Scientist: The surface this binder covers is on EutM, a putative bacterial ethanolamine utilization protein, and takes in a helix face, neighbouring strands and loops.

The target reads: MKENKMAIKNAIGILETKGFAPLVLGADTAVKAANVDVVEWRQVGSGYVSFVIEGDVAAVRAAIDAATDAASRIGEVISQLVIPRPVDELDESFNRKSK

The starting minibinder, 72 residues long, reads: SDESAKELAKEYKISEKERETLRELPKKYDLSPKSRIAIRSILDIAELYEDVDDPEVVVKLIFELLRYIFSN

Folding the sequences together gives this model.
Amino acid sequence: MKENKMAIKNAIGILETKGFAPLVLGADTAVKAANVDVVEWRQVGSGYVSFVIEGDVAAVRAAIDAATDAASRIGEVISQLVIPRPVDELDESFNRKSK
Amino acid sequence: SDESAKELAKEYKISEKERETLRELPKKYDLSPKSRIAIRSILDIAELYEDVDDPEVVVKLIFELLRYIFSN
């Protein structure tokens, strides 16, 4: 069933905000700014929420930068992170189909 | 801790200020259909479970809906 392509690890981006409003605006902005997919949503501590995007490194960087700018206009961005080549354990935790 | 100490027995609750901000987002931004559905779902869950003593369940439900919305 799988495509017979080389296993290529995508970059991931993570944006963490205080509350859901800046998070949703950030995610909306991210997927419009570049060819990325939102692959996870999770809580990081009390009141801090995050999303994870996936795509090539240039797309993820562009998306996170745009999302940070948009989210910060309406709320607090706690952190942002881009991981260009995540380790295999991280890929398993995101339940990626290629592996 | 601080004023959140009164909410420690409930852990996390979507505040009235956050709900107001969520209501205003679709009015100020041209959000995607998925993002508009996400906002409505968050607001509906926050209202439906306003009196629930276990706010961790509320947050987990919101994340499951966000995963569903953005997967489709």

Colleague: Binder helices 2 and 3 lie along the target helix running from F20 to D28, while helix 4 crosses target F20 and the strand from E40 to Q43. All structures here, and all verdicts on binding, are computed rather than measured.

Scientist: Does V59Q+K60E make this a better or a worse binder?

Colleague: A better one, by prediction. On helix 4, V59 rests against target Q43, whereas Q59 reaches target F20. Position 60 has no lasting contact either way. Glutamine's extra length may help, though the mutations aren't separated. This mutant becomes the working design.

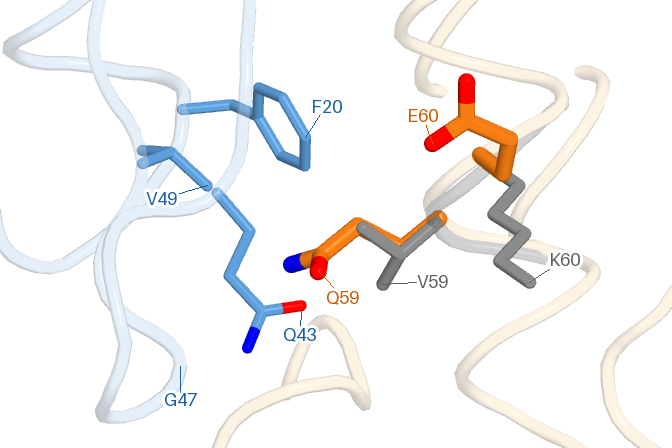
V59Q+K60E near target F20, Q43, G47 and V49, with old side chains gray, new ones orange and target residues blue. These views use one predicted model apiece and draw its polar contacts as dashes; a bond that most other predictions lack is treated as absent in the text.

Scientist: Does Y12H+L22F hurt or help binding?

Colleague: It is predicted to hurt. On helix 1, histidine keeps tyrosine's hydrogen bond to target Q43 but no longer reaches target G47. On helix 2, F22 adds target F20 and V24 to leucine's contact with A21, yet binder L25 loses target A21 and binder I42 loses target F20. The ring may crowd its neighbours. Neither mutation stays.

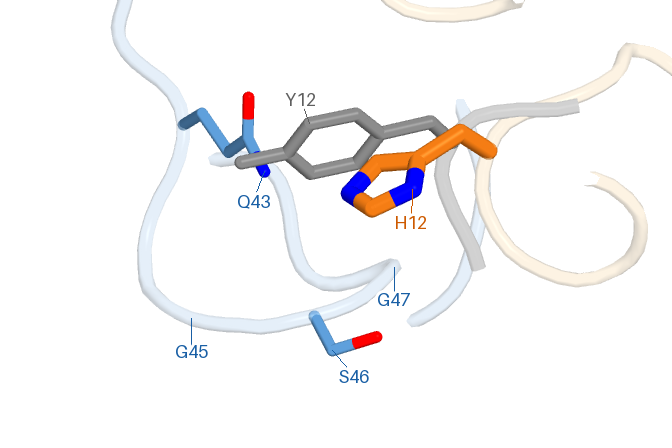
Y12H beside target Q43, G45, S46 and G47.

Scientist: Does E18Q+L66S disrupt the association?

Colleague: Yes, severely, in the model. E18, on helix 2, hydrogen-bonds to the backbone of target F20 and A21, where a helix begins and exposed NH groups suit a carboxylate. Neutral Q18 only grazes target G19. On helix 4, serine gives up leucine's hydrophobic contact with target F20 and most of that with W41. Binder R67 also loses its polar links. Either mutation could be responsible, and both are dropped.

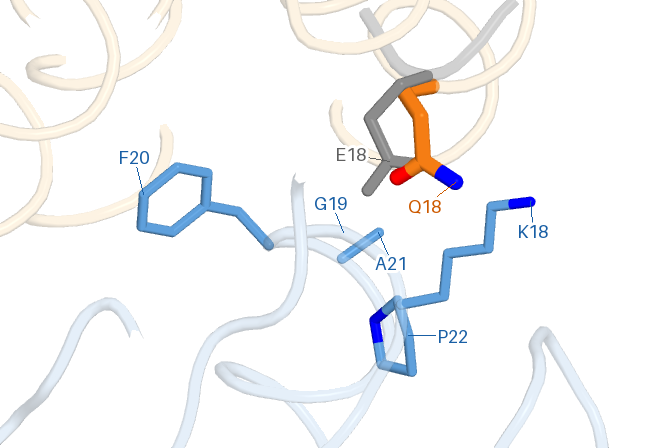
E18Q beside target K18, G19, F20, A21 and P22.

Scientist: Does I39K+Q59M improve affinity?

Colleague: No, predicted affinity drops sharply. I39, on helix 3, sits against target V24, and lysine makes no lasting contact in its place. M59 still meets target F20 and adds Q43, while binder L25 slips off target A21 and I74. A charge on a hydrophobic patch is a plausible cause, but methionine isn't cleared. The working design stands.

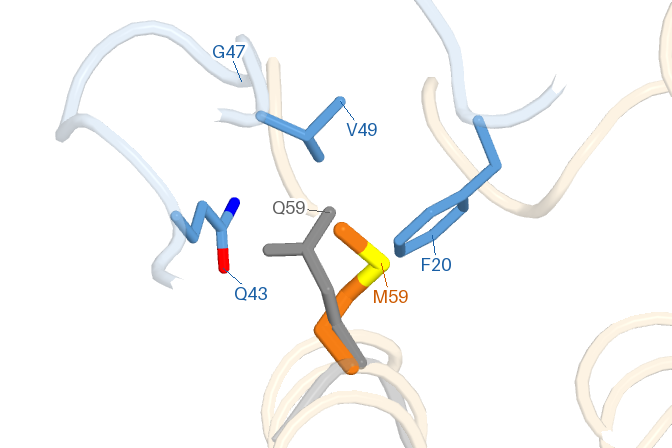
Q59M with target F20, Q43, G47 and V49.

Scientist: Does E56I+F63L make the association less stable?

Colleague: No, it is computed to become more stable. Both are on helix 4. I56 brushes target Q43, where glutamate had no steady partner. L63 keeps phenylalanine's contacts with target F20, W41, R42 and Q43, missing only V49. Binder Y12 gains a hydrogen bond to the target S46 backbone, and binder E60 one to target Q43. A smaller side chain may let the helix settle differently. Both mutations join the working design.

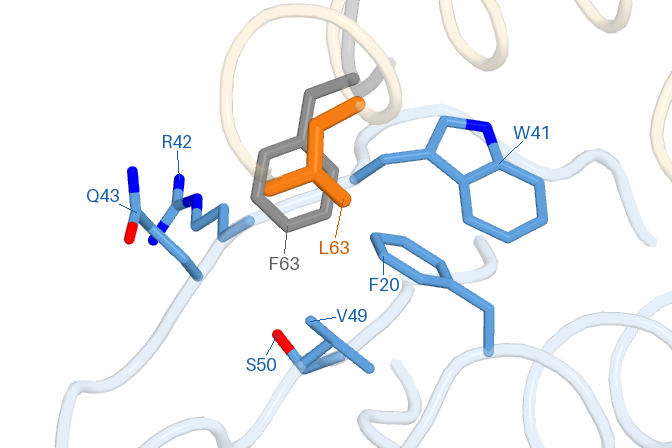
F63L among target F20, W41, R42, Q43, V49 and S50.

Scientist: How does L66W+F70L alter the interaction?

Colleague: The modelled interaction is greatly diminished. W66 adds target L23 and V24 to leucine's F20 and W41, and L70, further along helix 4, still meets target W41. But binder Y12 comes away from target S46 and G47. Tryptophan may wedge the binder out of position despite touching more. We keep L66 and F70.

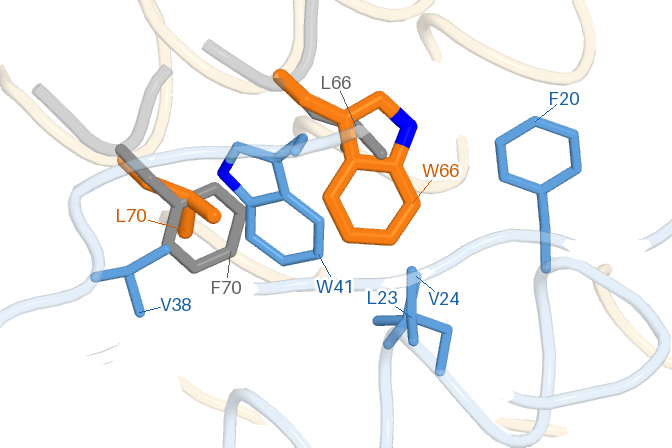
L66W+F70L against target F20, L23, V24, V38 and W41.

Scientist: Is the binder better or worse with I37K+F70W?

Colleague: Neither; it is predicted to stay comparable. Position 37, on helix 3, has no steady target contact before or after. W70 keeps phenylalanine's contact with target W41 and extends to V38, so there seems to be room for a larger ring, without evident benefit. The working design is unchanged.

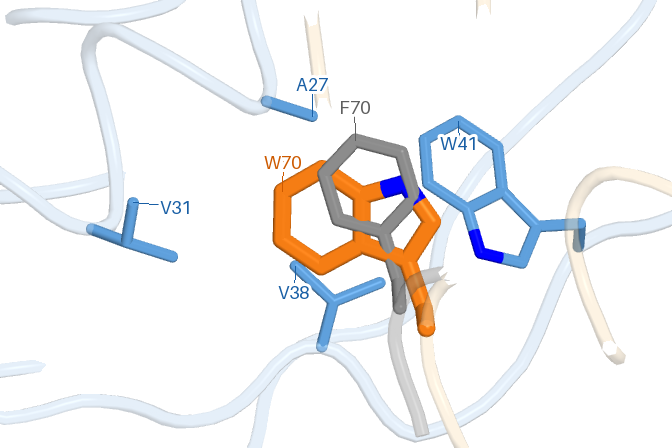
F70W near target A27, V31, V38 and W41.

Scientist: Does I14V+V57G help or hurt?

Colleague: It helps, according to the prediction. In the loop after helix 1, valine touches target F20 just as isoleucine does. Position 57, on helix 4, stays off the target. Nearby, binder Q59 and the I56 backbone gain hydrogen bonds to target Q43, while binder E60 loses its own. The benefit may be indirect, through a shift of helix 4. Both mutations are carried forward.

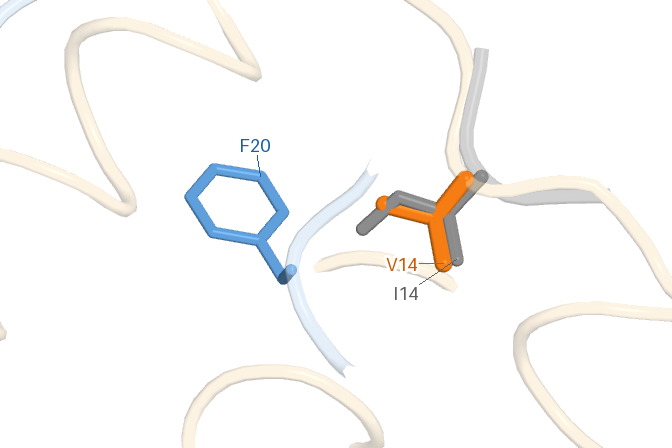
I14V next to target F20.

Scientist: Is the association disrupted by L25R+E60S?

Colleague: Yes, it weakens in the model. Binder L25, on helix 2, nestles among target A21, L25 and I74, and arginine retains only I74. Position 60 skims target Q43 either way. Despite new contacts elsewhere, a long charged side chain probably suits this nonpolar patch poorly. The mutant is set aside.

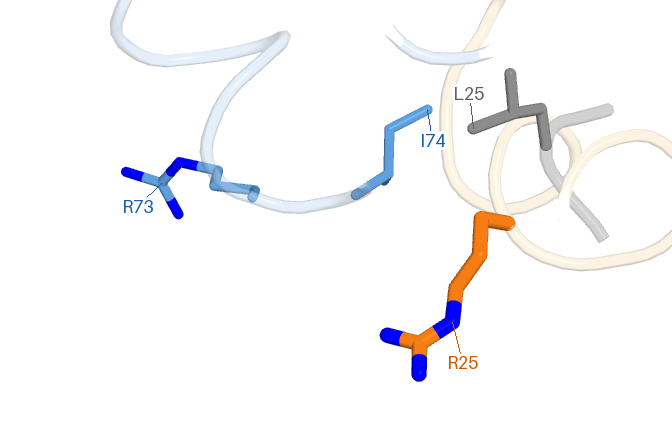
L25R near target R73 and I74, with the old binder laid onto the new pose.

Scientist: Does affinity improve with T21Y+L25I?

Colleague: No, it is expected to drop. T21, on helix 2, fits against target A21, whereas tyrosine only brushes A21 and I74. Binder I25 keeps target A21 and I74 but loses target L25. Isoleucine is as hydrophobic as leucine, so shape may matter at one or both positions. Neither is adopted.

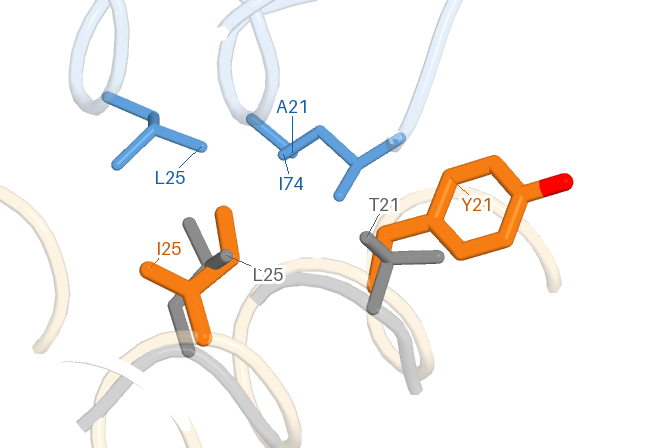
T21Y+L25I facing target A21, L25 and I74.

Scientist: Does E11S+L63I destabilize the complex?

Colleague: No, computed stability is about the same. On helix 1, position 11 trades a salt bridge with target K18 for a hydrogen bond to the target S46 backbone. I63 loses target Q43 but keeps F20, W41, R42 and V49, which leucine also reaches in the working design. These look like even exchanges, and the working design stays.

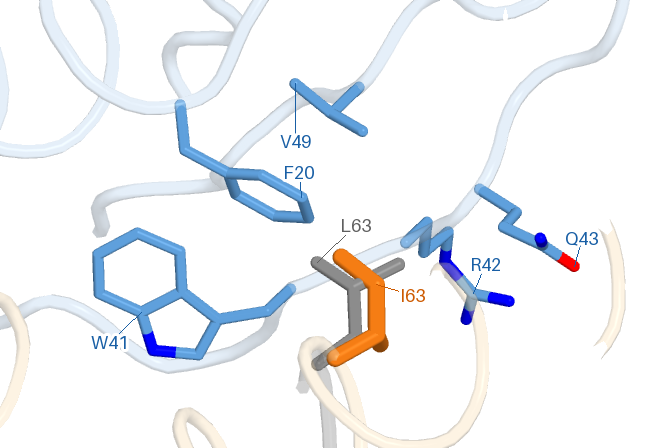
L63I among target F20, W41, R42, Q43 and V49.

Scientist: What does Y29E+R67Y do to the interaction?

Colleague: It leaves the predicted interaction essentially unaltered. In the loop after helix 2, E29 keeps tyrosine's contact with target L25 and adds a salt bridge to target R73. On helix 4, Y67 still leans on target W41 but forfeits arginine's salt bridge to E40 and hydrogen bond to the W41 backbone. Gain and loss may cancel, or both may matter little. Neither mutation is kept.

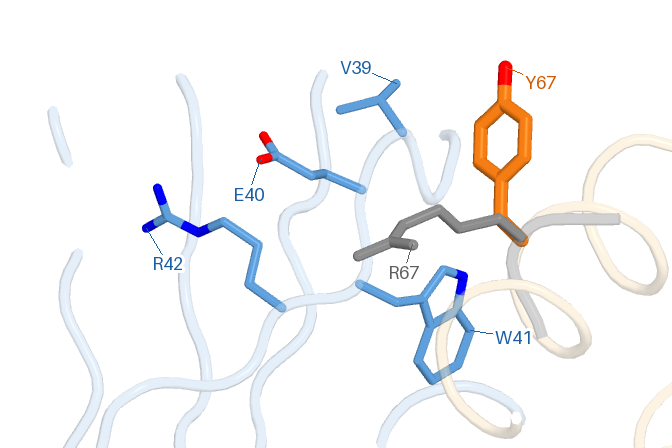
R67Y beside target V39, E40, W41 and R42.

Scientist: Does L63V+R67K give a better binder or a worse one?

Colleague: A comparable one, by prediction. V63 holds all of leucine's partners except target V49. K67 touches target W41 without arginine's polar links. With no replacement salt bridge this time, the one to target E40 looks dispensable. We stay with the working design.

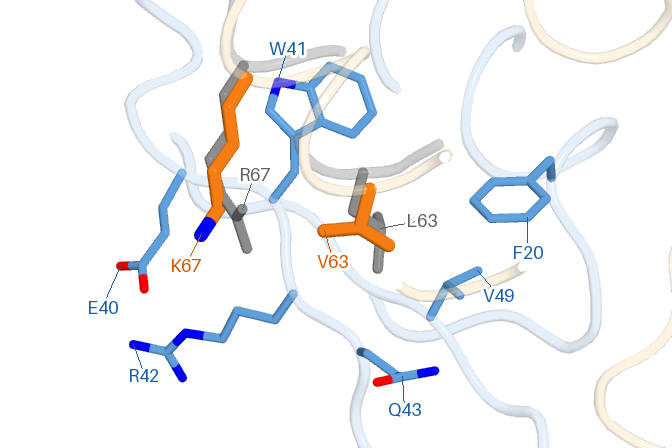
L63V+R67K with target F20, E40, W41, R42, Q43 and V49.

Scientist: Does S32V+R67K hurt binding or help it?

Colleague: Neither, in the model. In the loop before helix 3, valine lacks serine's hydroxyl bond to target D28, but keeps the backbone bond and touches target K32. Here K67 does pair with target E40, while leaving W41. The backbone bond, which needs no particular side chain, may suffice at 32. Nothing is carried forward.

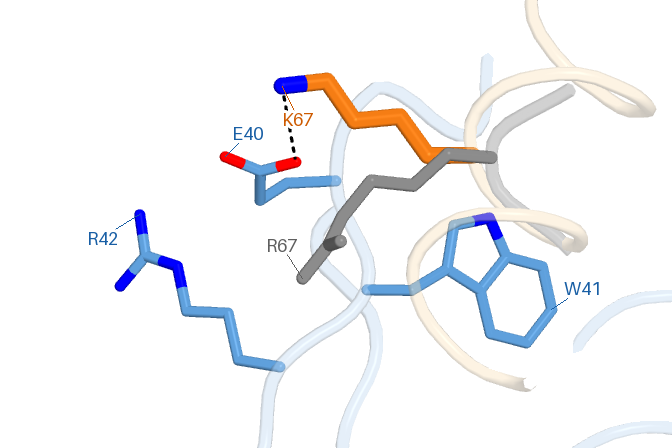
R67K near target E40, W41 and R42.

Scientist: Does I42Y+R67Y disrupt the association?

Colleague: Yes, the predicted disruption is large. On helix 3, Y42 meets target F20 as isoleucine does, while Y67 loses arginine's polar links and only skims target V39 and W41. Binder Y12, V14 and I56 each lose contact with a partner. Since R67Y is tolerated alongside Y29E, suspicion falls on I42Y, whose ring may overfill the space around target F20. The mutant is discarded.

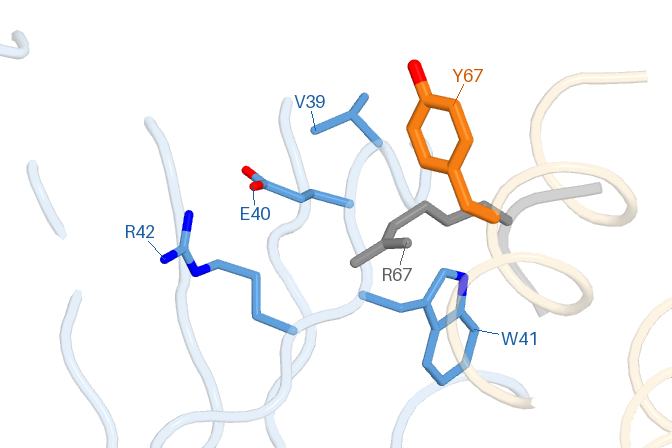
R67Y alongside target V39, E40, W41 and R42.

Scientist: Is affinity any higher with E60K+I62G?

Colleague: No, computed affinity holds steady. Position 60 just brushes target Q43 with either charge. On the same helix, glycine gives up most of isoleucine's contact with target F20, while binder L22 moves onto that ring and perhaps compensates. Glycine generally weakens helices, yet no net cost shows here. The working design remains.

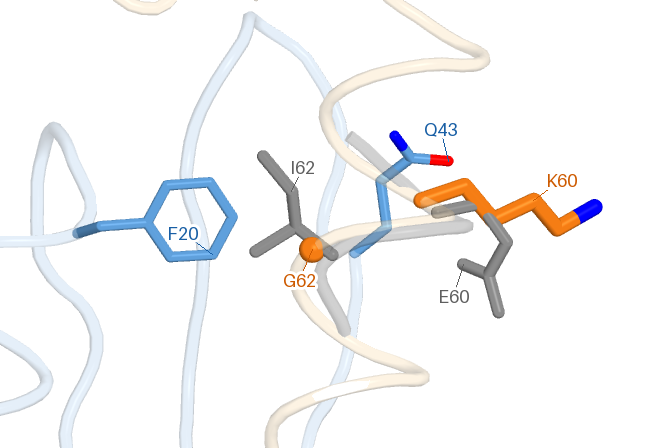
E60K+I62G near target F20 and Q43.

Scientist: Does L25F+D30A make the association less stable?

Colleague: Yes, it is modelled as less stable. Binder F25 touches target A21, L25 and I74, just as leucine does. A30, in the following loop, keeps aspartate's backbone hydrogen bond to target K32. The contacts don't explain this decline. We retain L25 and D30.

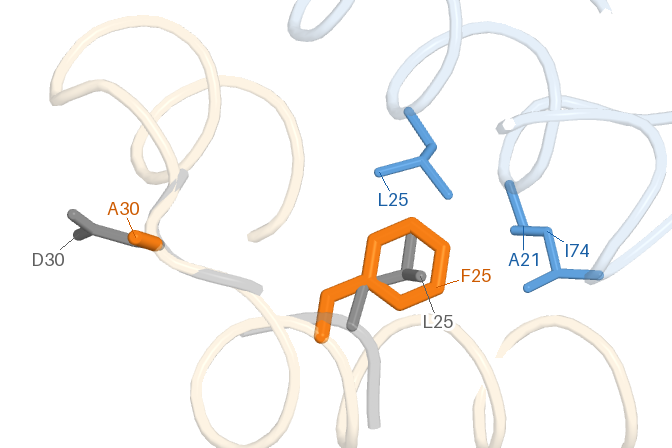
L25F+D30A, with target A21, L25 and I74 drawn.

Scientist: How does E18Y+Q59H change the interaction?

Colleague: It is strongly diminished in the prediction. Y18 loses glutamate's hydrogen bonds to the backbone of target F20 and A21, and merely grazes target K18. Q59 by now touches target F20 and V49 and hydrogen-bonds to Q43 and the G47 backbone; histidine keeps only F20. Both rings apparently fail to reproduce a polar anchor, though the blame can't be divided. Neither is kept.

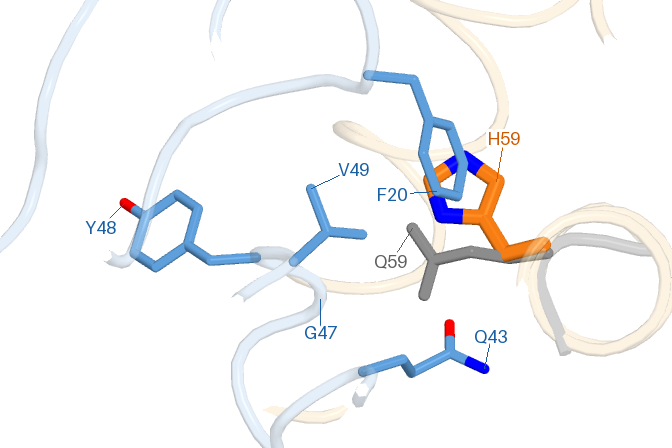
Q59H among target F20, Q43, G47, Y48 and V49.

Scientist: Which design comes out best overall?

Colleague: The working design carrying I14V+E56I+V57G+V59Q+K60E+F63L. It is predicted to bind far better than the start, with a confidently modelled interface.

Its sequence is: SDESAKELAKEYKVSEKERETLRELPKKYDLSPKSRIAIRSILDIAELYEDVDDPIGVQELILELLRYIFSN

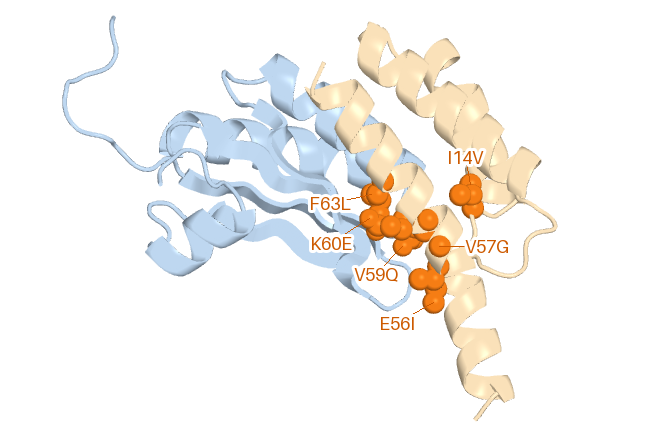
The whole final complex, with the target pale blue, the binder pale orange and side chains that differ from the start as orange spheres.

Scientist: What does this target want from a binder?

Colleague: The predictions favor moderately sized aliphatic side chains around target F20 and W41: binder V14, I42, L66 and position 63, where leucine, isoleucine and valine all serve. Along the target helix they favor compact T21 and nonpolar L22, L25 and I39. They also favor polar anchors: E18 at the backbone of target F20 and A21, Q59 at target Q43 and G47, and Y12 against the target S46–G47 loop. Binder positions 29, 32, 60, 62 and 67 look more forgiving, and 70 accepts phenylalanine or tryptophan.

Since the mutations come in pairs, individual assignments are inferences. Still, the predictions argue against positive charges at binder 25 and 39, aromatic bulk at 21, 22, 25, 42 and 66, shrinking L66 to serine, and replacing E18 or Q59. Touching more of the target is no advantage in these models when the surrounding contacts give way.